Mutating a nanobody against a PTS transporter subunit IIA

The starting design was a 117-residue nanobody with no well-defined position on its target, the PTS lactose/cellobiose transporter subunit IIA from Traorella. Every structure and outcome described here was computed, and none was measured in an assay.

Target sequence: MEDIVMICCQIISKVGEAKSLFVEAMRKARKKEYNNVNELMKKGEQRMLEGQRIHAQMLQKSASKDDNLEINLLLIHSEDQMSSVETISVIAEEYIALCKEIL

Starting nanobody: QVQLQESGGGLVQPGGSLRLSCAASGSIDDIAVYGWYRQAPGKQRELVAAIASDGFTFYADSVKGRFTISRDNAKNTVYLQMNSLKPEDTAVYYCTAPDSDTEDRYWGQGTQVTVSS

Co-folded model of the target and the binder:
């Protein structure tokens, strides 16, 4: 039970790293600095997948009921961050493609 | 390797306050979460508070309203402000953080908090 809080925070961290990498890739593409853009996107995808894997493991372990509201809010937060970063991944791909086309 | 060093423990009367600090050193890039755990003699270690990198906080029910966790990323330090202390808060308090590359955690050596009249 107590480890679920730390696990949720780990999910937030992993997907937060992914977000930072995707944003940096978009910034470099906007500046026509394409040297590391593919590597940044690959690292971001890997961090996103790591967070998704931790989340899947947590869902398996948390099949029992938990009435603690603050733990439920933390779980919701970890899931909304994961969903947001998944969306940012798609946007980053399209943004980089656009930069290569018009810049 | 991350090293965690707790400080700020001590003896205090019921109703008193203490501020615990945990300084992180070593390979400390991107510490995602800090946690404070405590363990009283003969009891299981329990999570007291946690703080995520985006500032979200969690508190155990037994300490809500009395304890406040915070972090200073510039100093790589996490704090636990403990107010309105009760004898039941007597324990060794441990700081923890996850390893950035594994599922393991780093732990400090602990700092003793004793609440007694």
């Amino acid at each position: 039970m107590e480890d679920i809080v730390m696990i949720c925070c780990q999910i937030i961290s992993k997907v937060g790293e992914a977000k930072s990498l995707f944003v940096e890739a978009m910034r470099k593409a906007r500046k026509k600095e394409y040297n590391n853009v593919n590597e940044l996107m690959k690292k971001g995808e890997q961090r996103m997948l790591e967070g998704q894997r931790i989340h899947a493991q947590m869902l398996q372990k948390s099949a029992s009921k938990d009435d603690n509201l603050e733990i439920n809010l933390l779980l919701i937060h970890s899931e909304d961050q994961m969903s947001s970063v998944e969306t940012i991944s798609v946007i980053a791909e399209e943004y980089i493609a656009l930069c290569k086309e018009i810049l | 390797q991350v090293q965690l060093q707790e400080s700020g423990g001590g003896l205090v009367q019921p109703g008193g306050s203490l501020r615990l600090s945990c300084a992180a050193s070593g390979s400390i890039d991107d510490i995602a979460v800090y946690g404070w755990y405590r363990q009283a003699p003969g009891k299981q270690r329990e999570l007291v508070a946690a703080i995520a990198s985006d500032g979200f906080t969690f508190y155990a029910d037994s300490v809500k309203g009395r304890f406040t966790i915070s972090r200073d990323n510039a100093k790589n330090t996490v704090y636990l402000q403990m107010n309105s202390l009760k004898p039941e808060d007597t324990a060794v308090y441990y700081c923890t953080a996850p390893d950035s590359d594994t599922e393991d955690r780093y732990w400090g050596q602990g700092t003793q908090v004793t609440v007694s009249s």

Residues are numbered sequentially along each chain, not by an antibody scheme. CDR1, CDR2 and CDR3 are the binder's variable loops. Each mutation was made on the running best, initially the starting design.

Round 1 tried T57D in CDR2, and predicted affinity stayed about the same. The binder's new Asp57 had no consistent contact with the target, which may be why the added negative charge mattered little. The mutation was not kept.

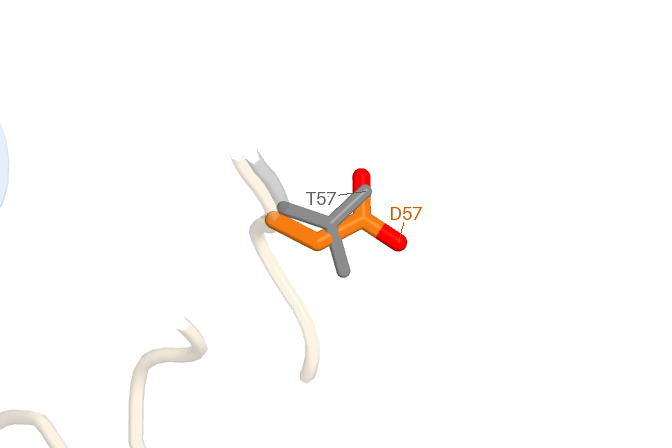
T57D, with the old binder laid onto the new pose, the old side chain gray and the new one orange; target residues, blue in close-ups, are too distant to appear. In every panel, a dashed line is a polar contact in that particular model; the description keeps to bonds found in a majority of the models.

Round 2, T102L in CDR3, brought neither a predicted gain nor a loss. Leucine replaced a small polar side chain with a larger hydrophobic one, but the binder's placement remained uncertain, and threonine stayed.

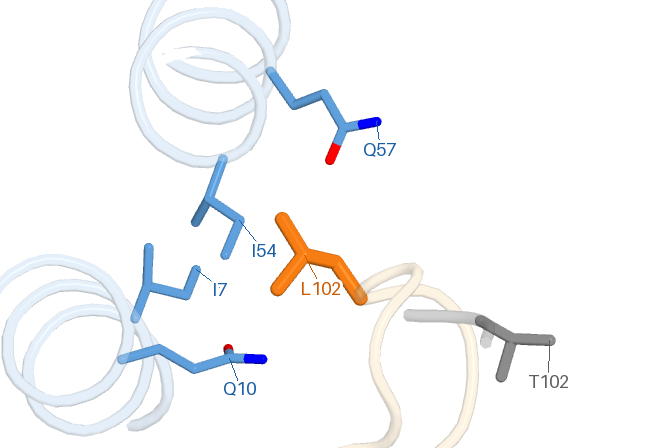
T102L, with the old binder laid onto the new pose, and target Ile7, Gln10, Ile54 and Gln57.

In round 3, F58I in CDR2 gave a predicted loss and was dropped. Isoleucine is hydrophobic but lacks the flat ring of phenylalanine. Neither design had a reliable pose, so no particular contact could be blamed.

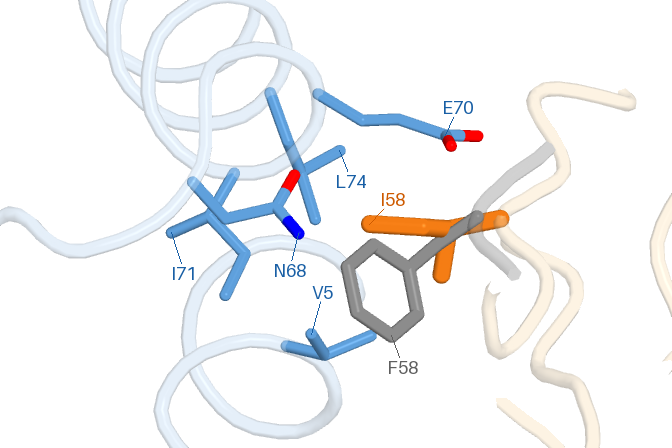
F58I with target Val5, Asn68, Glu70, Ile71 and Leu74.

Round 4 introduced A50Y in CDR2 and produced a poorer predicted binder. A large aromatic ring may have been hard to fit in place of a methyl group, though the pose was too uncertain to show a clash. Alanine was retained.

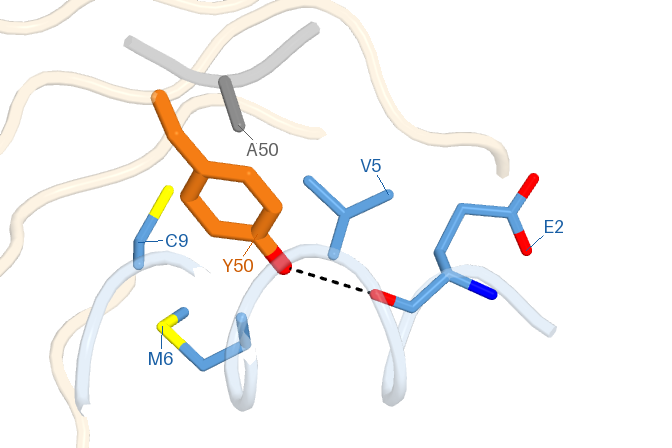
A50Y with target Glu2, Val5, Met6 and Cys9.

With G35Y in CDR1, round 5 lowered predicted affinity. Tyrosine added bulk where there had been no side chain, yet the binder still found no settled position. Contacts offered no explanation, and the mutation was discarded.

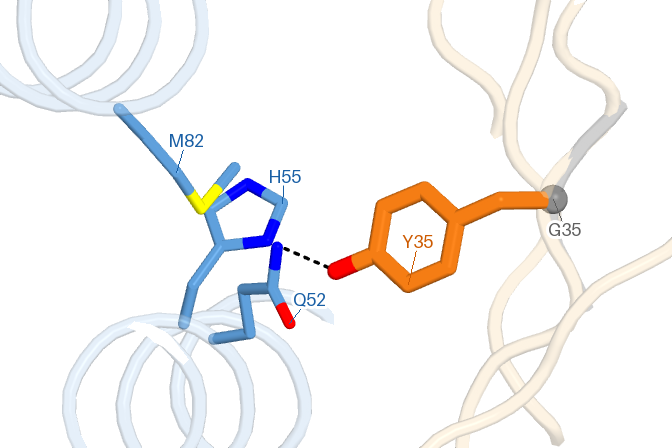
G35Y, with the old binder laid onto the new pose, and target Gln52, His55 and Met82.

Round 6 made A52V in CDR2, with little change in predicted affinity. A somewhat larger nonpolar side chain seemed tolerable here, but it did not resolve the pose and was not carried forward.

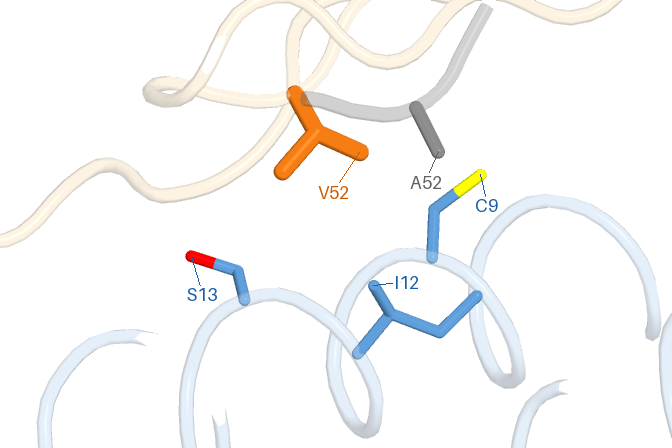
A52V with target Cys9, Ile12 and Ser13.

Round 7 tried A52E at the same position, and this variant was expected to be a weaker binder. Since valine had been tolerated, glutamate's charge or length may have been the difficulty, although there were no dependable contacts to confirm it. Alanine stayed.

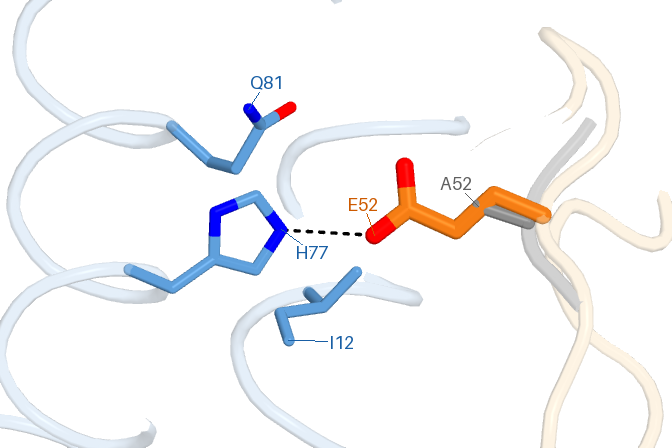
A52E, with the old binder laid onto the new pose, and target Ile12, His77 and Gln81.

In round 8, Y59I in CDR2 left predicted affinity roughly level. The binder was poorly placed with or without the tyrosine's ring and hydroxyl, and the running best was unchanged.

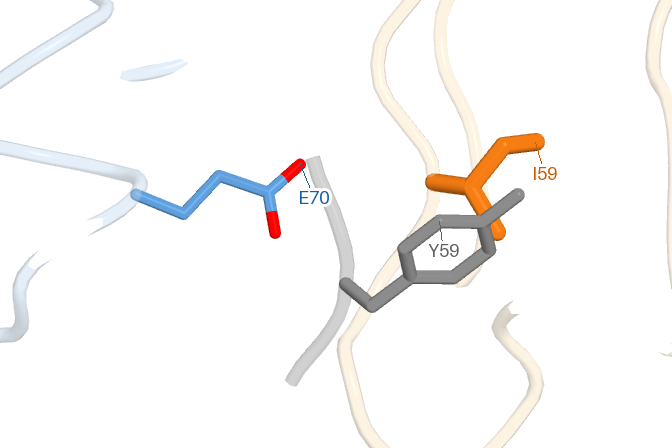
Y59I with target Glu70.

Round 9, T96V at the base of CDR3, gave a comparable predicted binder. Valine has much the same shape as threonine, with a methyl in place of the hydroxyl. In this variant it grazed the target's Met6, apparently too lightly to matter, and it was not adopted.

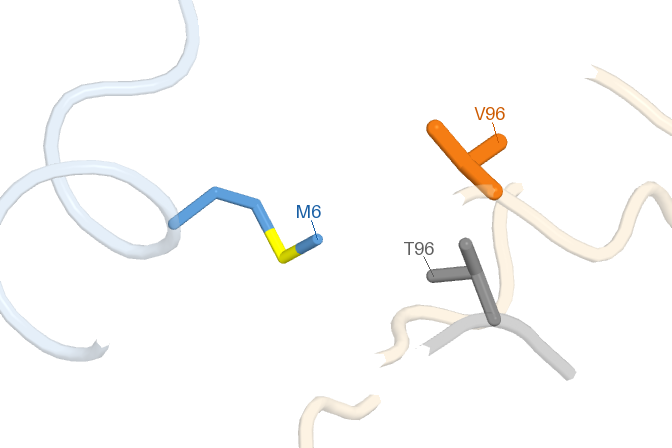
T96V with target Met6.

Round 10 tested T102D in CDR3, and predicted affinity hardly moved. Like leucine before it, aspartate left the pose unresolved. Neither a hydrophobic nor an acidic side chain here had anchored the starting design, so threonine remained.

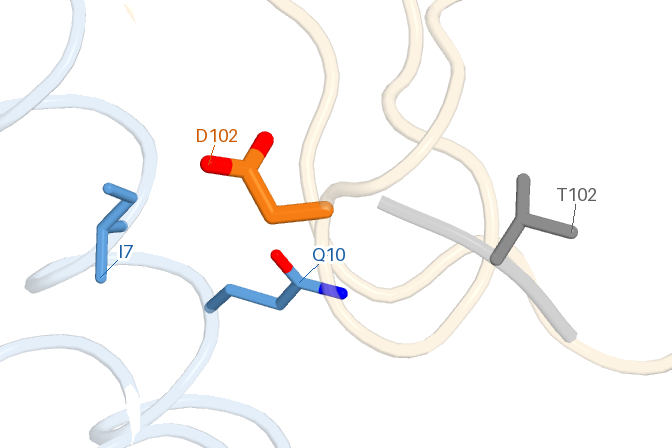
T102D, with the old binder laid onto the new pose, and target Ile7 and Gln10.

Round 11 brought A50S in CDR2 and a predicted loss, so it was set aside. Serine adds only a hydroxyl, which meant bulk alone could not explain both this result and that of tyrosine. The position may prefer a side chain that is both small and nonpolar, though no reliable pose supported that inference.

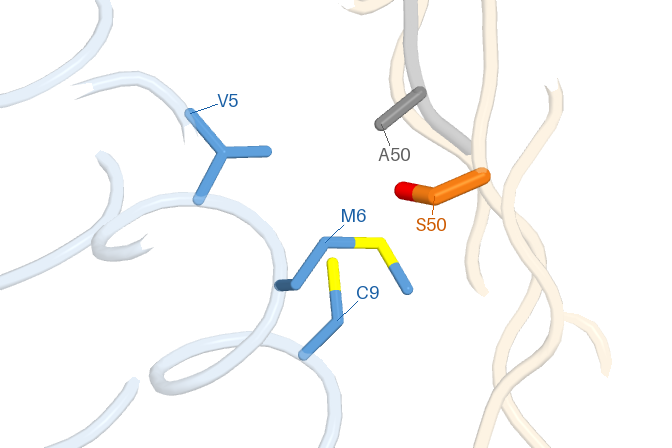
A50S with target Val5, Met6 and Cys9.

In round 12, F58N in CDR2 made no real difference to predicted affinity. Whereas the starting design had no clear contacts, Asn58 rested against the target's Val5 and Leu74. A polar amide was thus tolerated where isoleucine was not, so hydrophobicity alone did not explain this position. The starting design remained the running best.

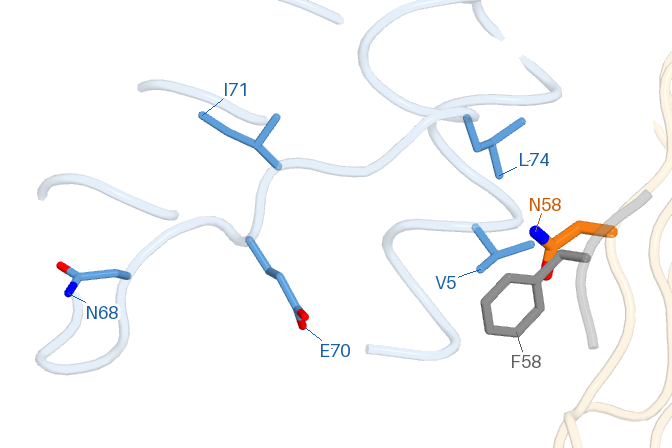
F58N with target Val5, Asn68, Glu70, Ile71 and Leu74.

Round 13 made G35Q in CDR1, and predicted affinity was higher. The previously unsettled binder now had a defined position, with Gln35 just brushing Val5 and Met6 on a target helix. Such light contact hardly explained the gain. Glutamine may have filled space or steadied the neighboring loops, its flexible side chain fitting where tyrosine's rigid ring could not. The G35Q design became the running best.

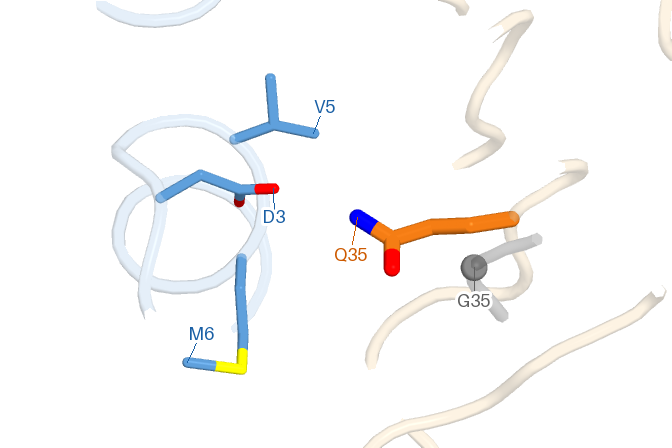
G35Q with target Asp3, Val5 and Met6.

Round 14 added S53T in CDR2, giving a poorer predicted binder. Ser53 had only skimmed the target's Ile12 and Ser13, yet with threonine the pose became uncertain. The extra methyl may have crowded that spot or altered the loop's shape. Serine was kept.

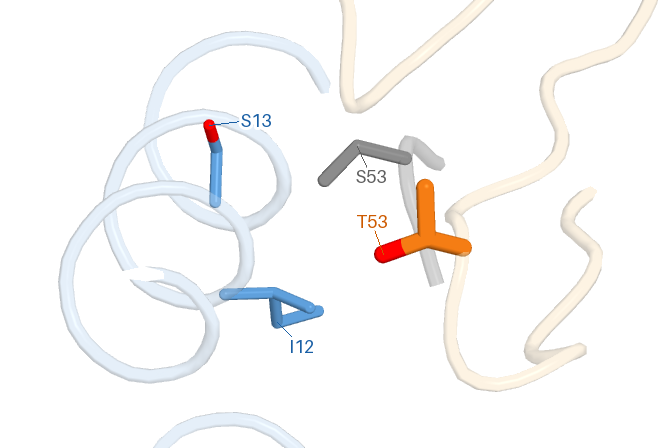
S53T with target Ile12 and Ser13.

Round 15 revisited T57D in CDR2, now alongside Gln35, and predicted affinity was essentially unchanged. Neither threonine nor aspartate kept up any contact with the target, consistent with a side chain outside the interface. The running best stood.

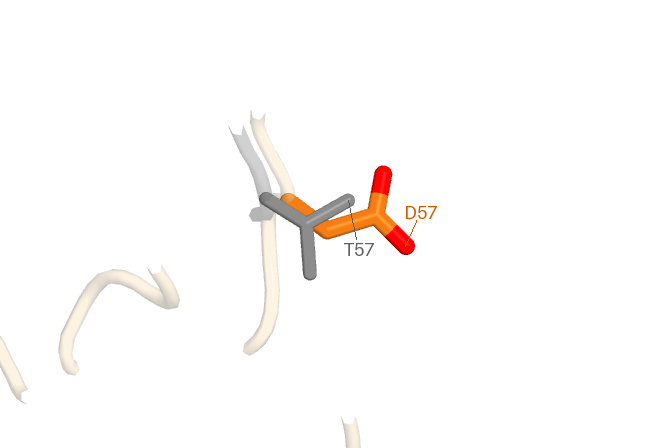
T57D, with no target residue near enough to be drawn.

In round 16, F56L in CDR2 caused a large predicted loss and was rejected. Phe56 had lain against the target's Leu73, Leu74 and His77, and with leucine the binder lost its defined pose. A broad aromatic ring can cover leucine side chains while also meeting a histidine ring. The smaller, branched replacement probably could not span that patch, despite being hydrophobic.

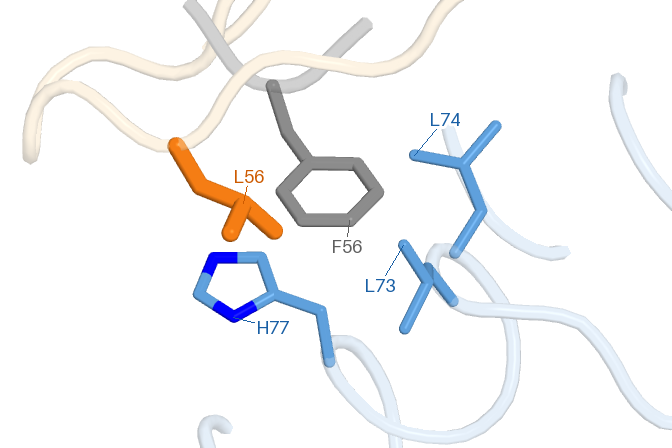
F56L with target Leu73, Leu74 and His77.

Round 17 tried F56N, and predicted affinity was lower than for the running best. The ring's packing against the target's Leu73, Leu74 and His77 again gave way to an uncertain pose. Both replacements suggested that the ring mattered, though contacts did not explain why polar asparagine cost less than leucine. Phenylalanine stayed.

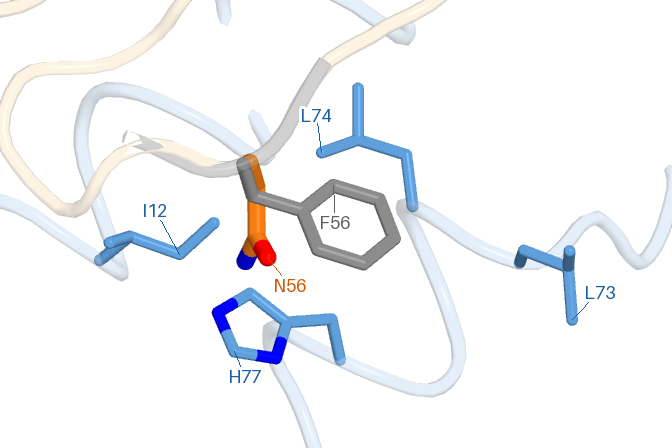
F56N, with the variant laid onto the earlier design's pose, and target Ile12, Leu73, Leu74 and His77.

Round 18 made P98A in CDR3 and yielded a large predicted gain. Alanine sat against the target's Met6, as proline had, so the differences lay elsewhere. The binder's Val33 now also met Met6, its Asp99 formed a backbone hydrogen bond to the target's Gln10, and its Asp101 made a salt bridge with the target's Lys14. The binder's Asp30 was also no longer close to the target's Glu17, removing a likely repulsion. Proline restricts the backbone and has no amide hydrogen, so replacing it plausibly let CDR3 settle along the helix. This variant became the running best.

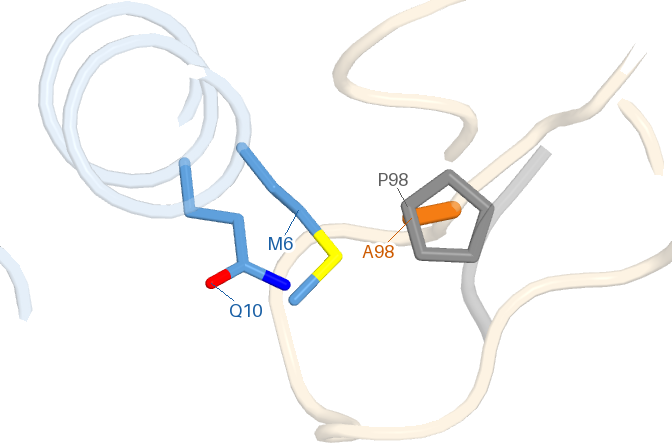
P98A with target Met6 and Gln10.

The best design overall was G35Q/P98A. It had a confidently modelled interface and was expected to be a much stronger binder than the starting design.

Final nanobody: QVQLQESGGGLVQPGGSLRLSCAASGSIDDIAVYQWYRQAPGKQRELVAAIASDGFTFYADSVKGRFTISRDNAKNTVYLQMNSLKPEDTAVYYCTAADSDTEDRYWGQGTQVTVSS

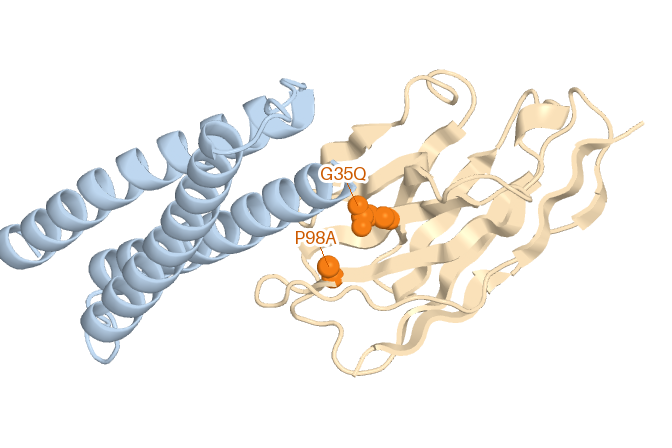
The whole final complex, with the target pale blue, the binder pale orange and the side chains changed by G35Q/P98A as orange spheres.

For this target, the predictions favored a binder that covered the nonpolar surface of its helices. The binder's Phe56 lay on the target's Leu73, Leu74 and His77, and its Phe58 spanned the target's Val5 and Leu74. The target's Met6 was surrounded by the binder's Val33, Ala98 and Arg105, while its Cys9 met the binder's Val33 and Ala52. From the nanobody framework, Tyr37 and Leu47 leaned on the target's Glu2 and Val5, respectively.

Around that surface, the favored design supplied polar partners, although their separate contributions were not isolated. Its Asp101 and Arg105 formed salt bridges with the target's Lys14 and Asp3, respectively, and Arg105 also hydrogen bonded to the backbone of the target's Glu2. Its Asp54 hydrogen bonded to the target's His77, and the backbones of its Asp99 and Thr102 to the target's Gln10. One possible repulsion remained, between the binder's Asp101 and the target's Glu50.

In choosing binder side chains, the predictions favored the phenylalanine ring at 56, alanine over proline at 98, glutamine over glycine or tyrosine at 35, and serine over threonine at 53. With less certainty, because the pose was then unsettled, they argued against tyrosine or serine at 50, glutamate at 52 and isoleucine at 58. Above all, they favored keeping an aromatic ring on the target's leucine patch while letting CDR3 lie along the helix bearing Met6, Gln10 and Lys14.